The target is an RyR domain-containing protein from Candidatus Microthrix sp.

Target sequence: DETIEVMAQAIHEHYLTEQAEQTNLPALRPWAELDERFRAQNRDQARDDILKLHSLGLRAVAASSLPSDPVRLGEGAIANMGVAEHDRWSHQKREQGYRCGPELILDGADLRHPSLLPWDELPASEKEKDVAPIRQIPAVLAAAGLAITR

Starting binder: MSDSSERMTREEILAWLEWFEENGDPNSYDEIEFLYEFIMDEIEDKEEIAELKAALDRAVRSINRRSQQ

Co-folded model of the target and the binder:
């Protein structure tokens, strides 16, 4: 989908602006040089952004079709979407065999991740990892000519 | 038949893991997990897997140690 591809590229470009000058790292390459697994992850994020909007009764439409100001995501909606993202990520990790632990352990059958905590127990810095990409949804949509509406 | 010229090479993975060993922090965990999955899923040569996993373990240990301060 062309829209998904434009959104995925915008997601990656935003990620690059957050990561300083670390140009030799595979995840920090320009979109055209990015490993397909990273590109696919960005496409999955773009699709999930749309689904998250739908779960709140919102949708992305051509910005040119709106007669008035687009809907803004309020802090409550952003927090709810962050919780949903953390829950989805946590479910995926537990299906892969991860358990919570104070340190990252990647030893075959012994997989532990320190962020596998309930949302209420996460430090604010960890919550921000889920919330920050959500704050960028309007900009990602705008790159594809889209805006949020009901 | 579906090979891509954009696949990560052994040298690229090592460079990434060595950078994490020296400079990584818990924000790096997502990338390290991706590399772990790539090493375990995509690389077939057992000696190469062992080499890359050892580098990954060093990076993880170094980040864990720095995060305990």
């Amino acid at each position: 989908d062309e829209t998904i591809e434009v959104m995925a590229q915008a997601i990656h470009e935003h990620y690059l602006t957050e990561q300083a000058e670390q140009t030799n790292l595979p995840a920090l390459r320009p979109w055209a040089e990015l490993d397909e697994r990273f590109r696919a992850q960005n496409r999955d994020q773009a699709r999930d952004d749309i689904l998250k909007l739908h779960s709140l009764g919102l949708r992305a439409v051509a910005a040119s079709s709106l007669p008035s100001d687009p809907v803004r995501l309020g802090e409550g909606a952003i927090a709810n979407m962050g919780v949903a993202e953390h829950d989805r990520w946590s479910h995926q990790k537990r299906e892969q065999g991860y358990r919570c632990g104070p340190e990252l352990i990647l030893d075959g059958a012994d997989l532990r991740h320190p962020s596998l905590l309930p949302w209420d127990e996460l430090p604010a810095s960890e919550k921000e990892k889920d919330v920050a990409p959500i704050r960028q949804i309007p900009a990602v949509l705008a790159a594809a000519g889209l805006a949020i509406t009901r | 038949m579906s090979d891509s010229s954009e696949r990560m090479t052994r040298e690229e993975i090592l460079a990434w893991l060595e950078w994490f060993e020296e400079n990584g922090d818990p924000n790096s965990y997502d990338e390290i997990e991706f590399l772990y999955e790539f090493i375990m899923d995509e690389i077939e040569d057992k000696e190469e897997i062992a080499e890359l996993k050892a580098a990954l373990d060093r990076a993880v240990r170094s980040i864990n140690r720095r995060s305990q301060q």

Every structure and binding outcome here is a computed prediction, not a measurement.

Problem: Might you tell me whether the binder swaps M8Q, Y29M and K53N weaken predicted binding?

Solution: Yes, greatly, and the mutant has no reliable modelled placement. In the starting binder, M8 rests on target P26, Y29 lies against target L104 and P114, and K53 bonds to the target's L106 backbone and D107. The blame cannot be divided among the swaps.

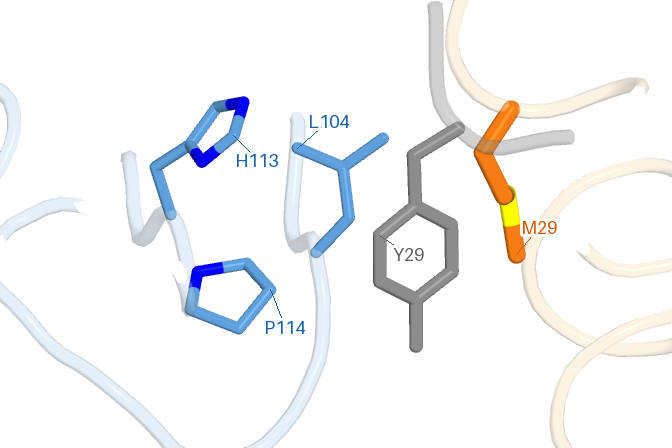
Y29M beside target L104, H113 and P114, with the old side chain gray, the new one orange and target residues blue. Only one of the repeated predictions is pictured each time, with dashes for its possible hydrogen bonds; the discussion ignores those that don't recur across predictions.

Problem: Is I32V predicted to improve on the running best, still the starting binder?

Solution: No, they are roughly equal. Either side chain on the second helix only grazes target L104 and L106, so trimming a carbon probably costs little. The swap is not kept.

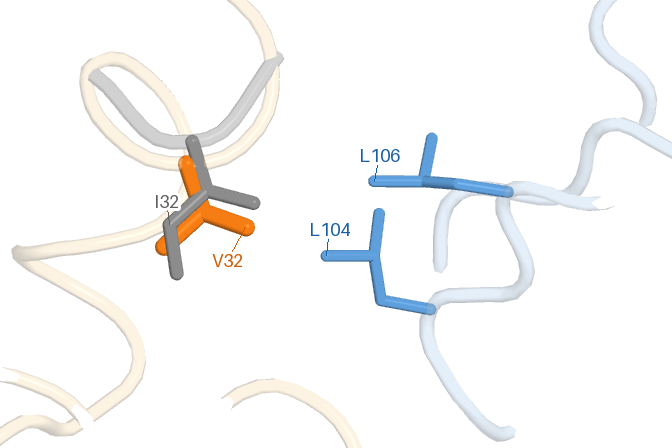
I32V near target L104 and L106.

Problem: Are Y29D, D57Q and V60I likely to make the binder stickier?

Solution: No, it is predicted to be less sticky. Q57 gains a hydrogen bond to the target's L106 backbone and I60 reaches that leucine too, but D29 loses target P114. A small, charged side chain may cover this nonpolar patch poorly.

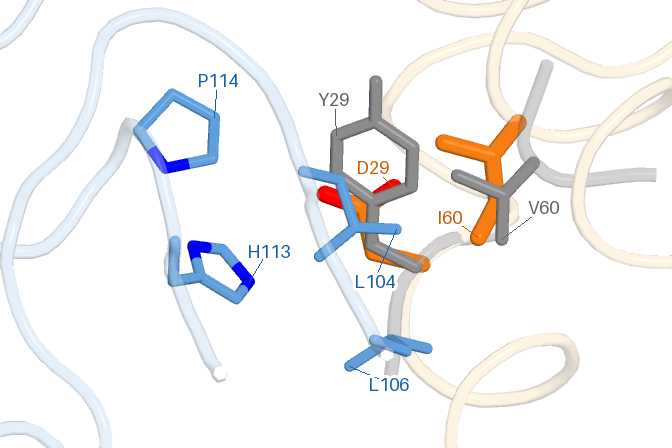
Y29D and V60I with target L104, L106, H113 and P114.

Problem: How would E12S, E31L and E42D change engagement with the target?

Solution: They weaken modelled engagement. Binder S12 gives up a salt bridge to target R29, and L31 trades a hydrogen bond to target Y15 for contact with F38. D42 preserves the bridge to target R37, so the lost polar contacts are the likelier culprits.

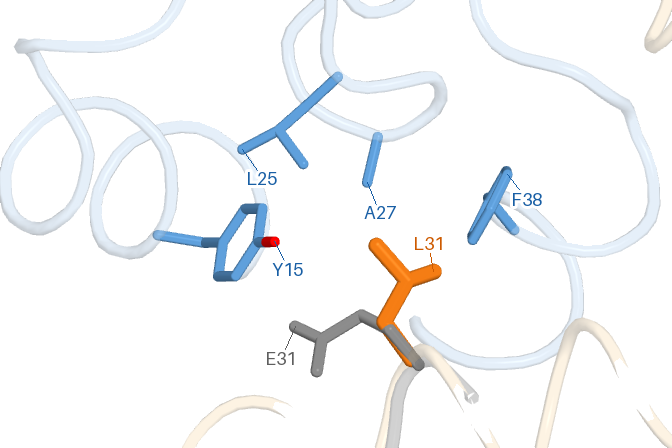
E31L among target Y15, L25, A27 and F38.

Problem: Would you expect E6T and V60S to help the binder engage?

Solution: No, they should hinder it. T6, in the opening loop, newly touches target E33, but S60 on the third helix scarcely reaches target L104, which valine covered. Hydrogen bonds to target K129 and L106 also vanish. Losing nonpolar cover may outweigh the loop's gain.

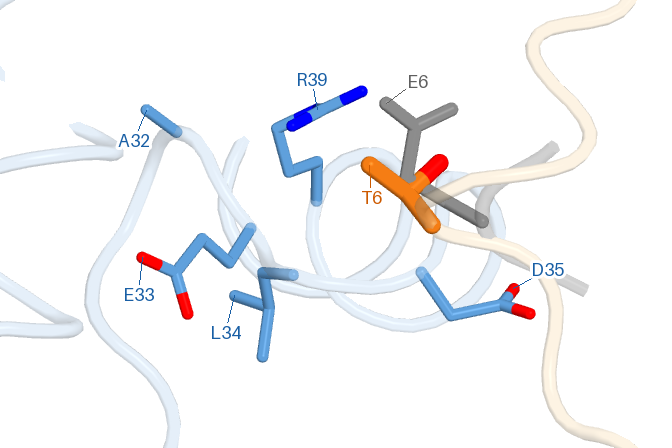
E6T near target A32, E33, L34 and D35.

Problem: How does binding shift, if at all, with N27D, I32K and E33P?

Solution: Predicted binding shifts sharply downward, leaving no trustworthy pose. N27 had hydrogen-bonded to target K129, while binder E33 had paired with target K93, bonded to H113 and touched L104 and L106. Proline cannot make those polar bonds and disrupts helices, making it a strong suspect.

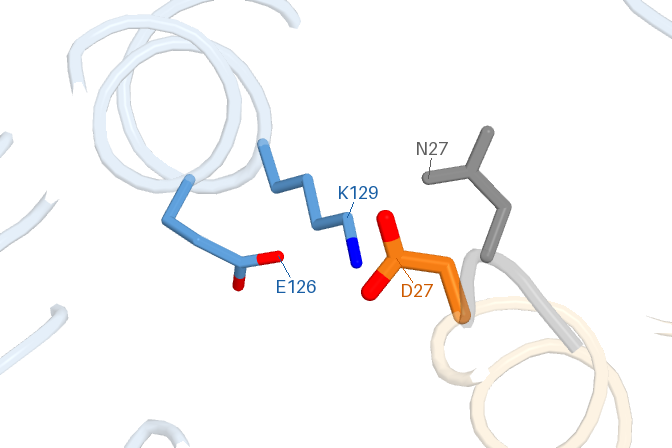
N27D, overlaid on the earlier pose, near target E126 and K129.

Problem: Do Y29R and K53R make this a weaker binder?

Solution: Yes, it is predicted to be weaker. R29 still lies against target L104 and P114, and R53 keeps the lysine's bonds to target L106 and D107. The contacts do not explain the decline.

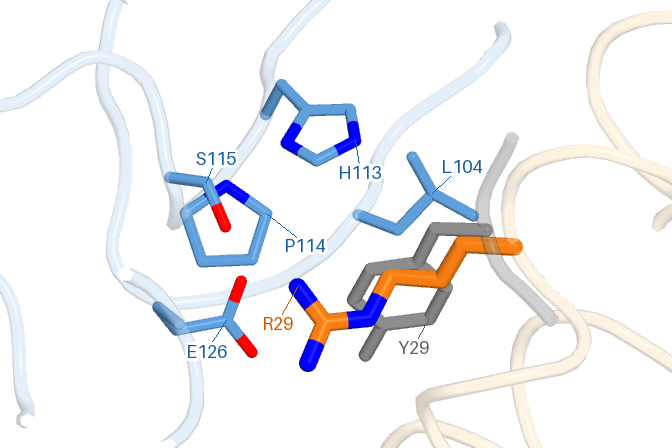
Y29R with target L104, H113, P114 and E126.

Problem: Is K53I predicted to be an improvement on the running best?

Solution: No, it is a step backward. Isoleucine forms neither the hydrogen bond to the target's L106 backbone nor the salt bridge to D107, and binder P26 and N64 lose hydrogen bonds too. This lone swap suggests that the site favors lysine's long reach and charged tip.

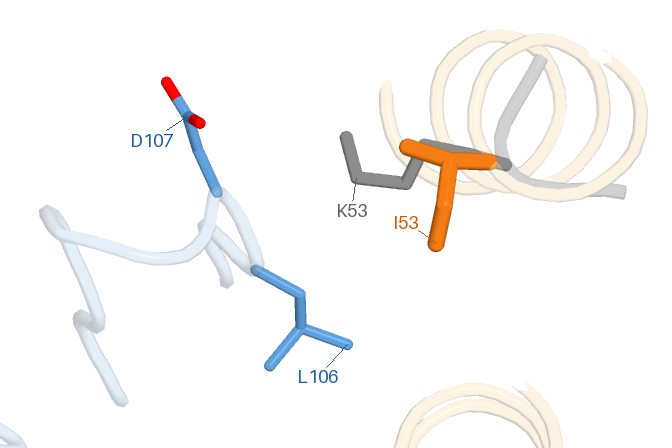
K53I beside target L106 and D107.

Problem: Are E6N and I32L likely to make the binder stickier?

Solution: Yes, it is predicted to be stickier. Where E6 had no stable contact, N6 bonds to the target's A32 backbone and touches its E33 and L34. L32 settles against target L104, which isoleucine only brushed. Either could be responsible, and both enter the new running best.

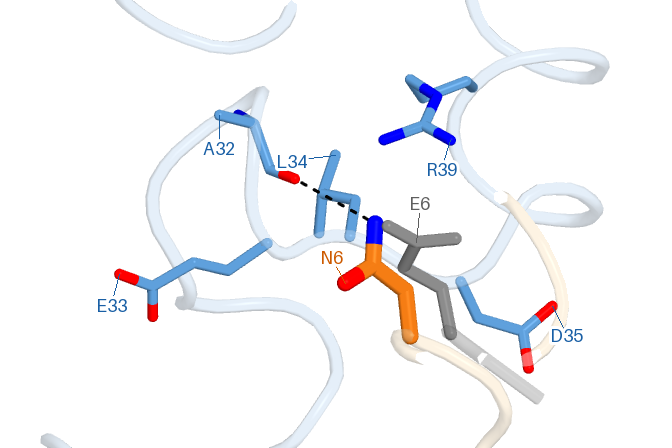
E6N near target A32, E33, L34 and D35.

Problem: How would D57K change the binder's engagement?

Solution: It leaves predicted engagement about unchanged. The previously idle position gains a salt bridge to target D107, but binder K53 loses its bond to the target's L106 backbone. The effects may cancel, and the swap is dropped.

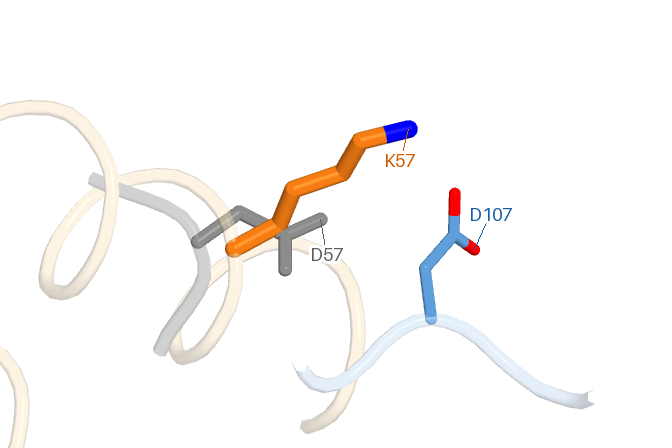
D57K beside target D107.

Problem: Would you expect M8R, Y29R and L32M to help?

Solution: No, they should hinder engagement severely. M8 had nestled against target P26, D35 and F38, whereas R8 sits near target R29, where like charges may repel. Binder R29 also loses target P114, while M32 stays on target L104.

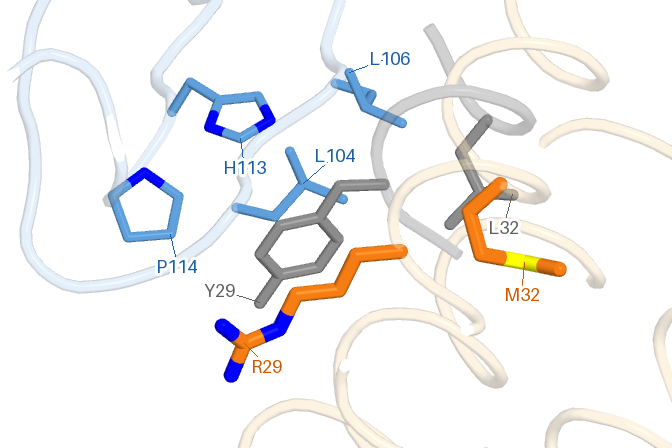
Y29R and L32M with target L104, L106, H113 and P114.

Problem: Could you tell me how binding shifts with W16Y, E31Q and E48D?

Solution: Predicted binding shifts upward. On the first helix, Y16 gives up tryptophan's contact with target A27 and F38 but keeps L25 and P26 and bonds to the N24 backbone. Q31 exchanges target Y15 for a hydrogen bond to the A27 backbone, and position 48 stays out of contact. Polar tips may suit this loop's exposed backbone, though no swap is tested alone. All three join the running best, even as binder N6 loses its hydrogen bond.

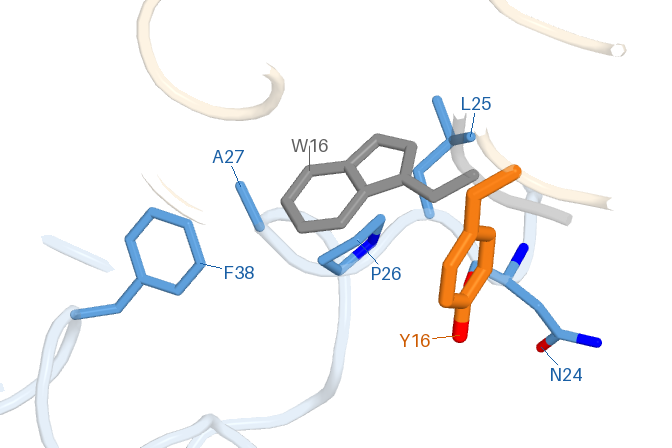
W16Y with target N24, L25, P26, A27 and F38.

Problem: I wonder whether N27D, F34R and Y36V make this a weaker binder?

Solution: Yes, far weaker by prediction, with no dependable pose. N27 had bonded to target K129, F34 had filled the space by target P26, D35, R37 and F38, and Y36 had covered target L106 and L111 while bonding to the G108 backbone. Removing both rings plausibly strips away much of the interface.

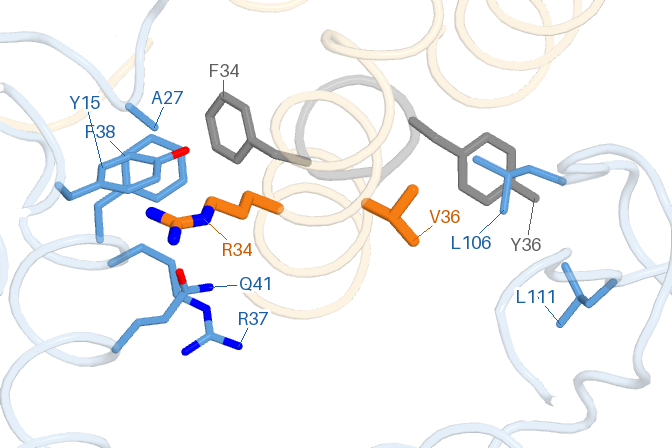
F34R and Y36V with target R37, F38, L106 and L111.

Problem: Would you let me know whether I63V is predicted to improve on the running best?

Solution: Yes, it is an improvement, and it is kept. Neither side chain on the third helix holds a contact with the target, yet binder F20 now meets target P26 and binder E33 regains target L104. The effect may be indirect, through how the helices settle.

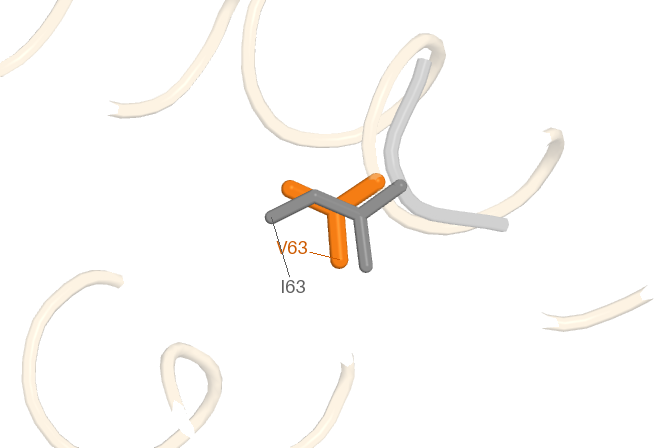
I63V, with no target residue close enough to draw.

Problem: Are L32F and N64L likely to make the binder stickier?

Solution: No, it is predicted to be far less sticky and cannot be placed with confidence. L32 had only skimmed target L104 and L106, while N64 had touched target E103 and bonded to the L104 backbone. Leucine cannot supply that bond, and phenylalanine may crowd its neighbors.

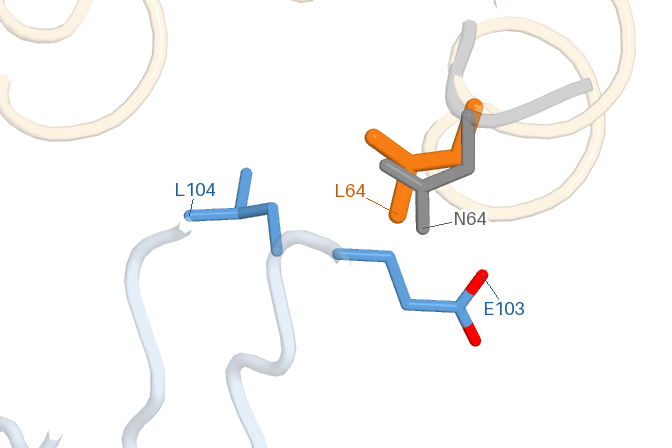
N64L, overlaid on the earlier pose, beside target E103 and L104.

Problem: How would W19Y, Y29W and N64Y change engagement?

Solution: They greatly weaken modelled engagement. Y19 still touches target L25, and W29 still covers target L104 and P114. Y64 keeps target E103 but loses the L104 backbone bond, again suggesting that asparagine matters here, although other swaps accompany it both times.

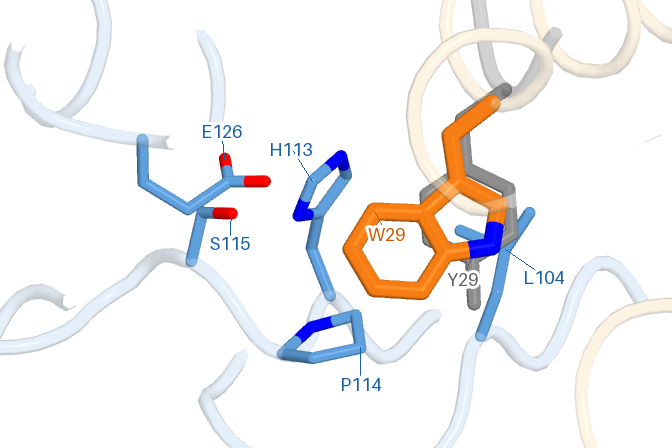
Y29W with target L104, H113, P114 and E126.

Problem: Would you expect P26S, D41E and Q68A to help?

Solution: No, predicted engagement seems unaffected. Either acid at binder position 41 pairs with target R37, S26 remains at the fringe near target K129, and A68 sheds only a glancing contact with target E103. None is kept.

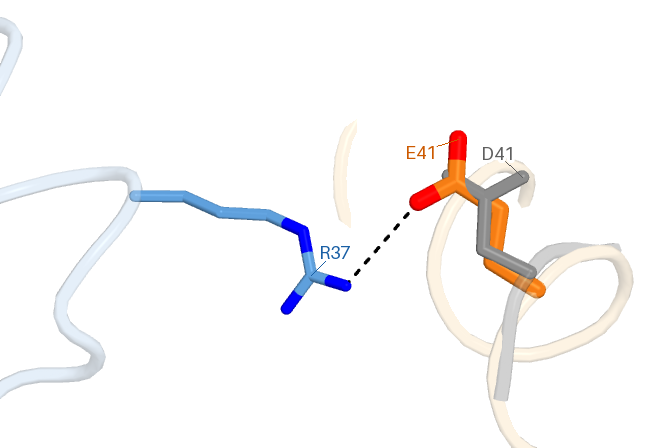
D41E beside target R37.

Problem: How does binding shift with R7A, P26S and D41E?

Solution: Predicted binding hardly shifts. Binder position 7 has no lasting contact either way, and E41 retains the bridge to target R37. The backbone of S26 now bonds to target K129, without evident benefit, so the running best stands.

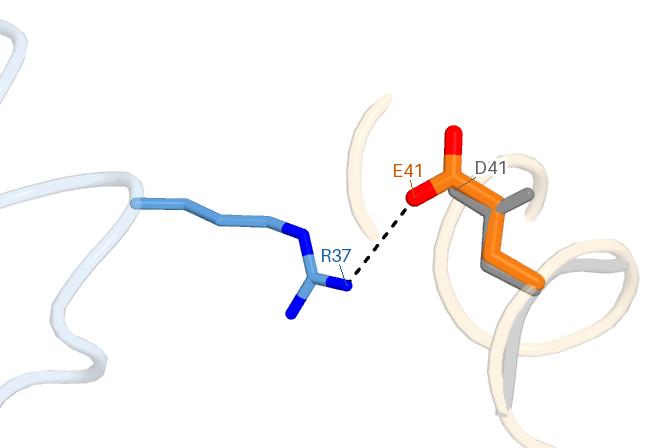
D41E next to target R37.

Problem: Might you tell me whether L56K makes this a weaker binder?

Solution: Yes, it is predicted to be weaker. Leucine on the third helix had rested against target L106. Lysine instead bonds to that residue's backbone, while binder K53 loses the same bond. The mutant seems to sacrifice nonpolar packing merely to replace an existing hydrogen bond.

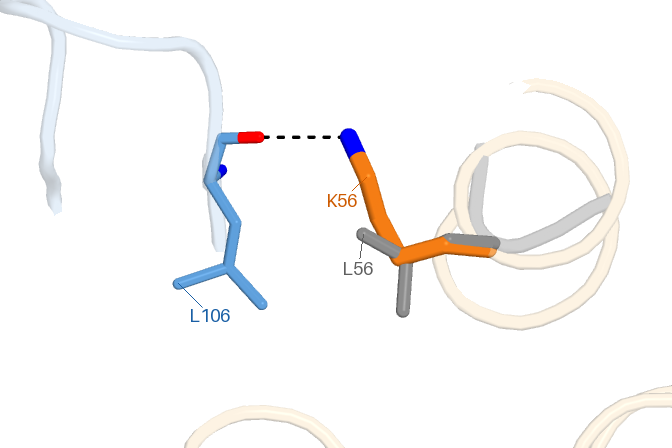
L56K beside target L106.

The overall best carries E6N, W16Y, E31Q, I32L, E48D and I63V, and is predicted to bind far better than the start, with a confidently modelled interface.

Final binder: MSDSSNRMTREEILAYLEWFEENGDPNSYDQLEFLYEFIMDEIEDKEDIAELKAALDRAVRSVNRRSQQ

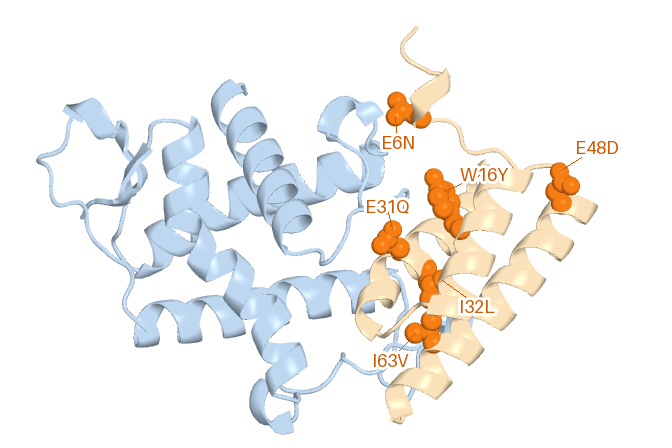
The final complex, with the target pale blue, the binder pale orange and side chains that differ from the start as orange spheres.

The predictions favor nonpolar cover for target L104, L106, L111 and P114, supplied by binder Y29, Y36, L56 and V60. Polar side chains secure the same region: binder E33 meets target K93 and H113, while K53, N64 and the Y36 hydroxyl bond to the target's backbone. Nearby, binder N27 bonds to target K129.

Around target L25, P26 and F38, they favor aromatic rings at binder positions 16, 19, 20 and 34, with Y16 and Q31 adding hydrogen bonds. Acids at binder positions 41 and 42 complement target R37, and the smaller valine is preferred at position 63, away from the interface.

They disfavor a charge in place of L56 and a nonpolar side chain in place of K53. On the less certain evidence of combined swaps, they also argue against proline at binder position 33, arginine at 8, serine at 60, and replacing Y29, F34, Y36 or N64.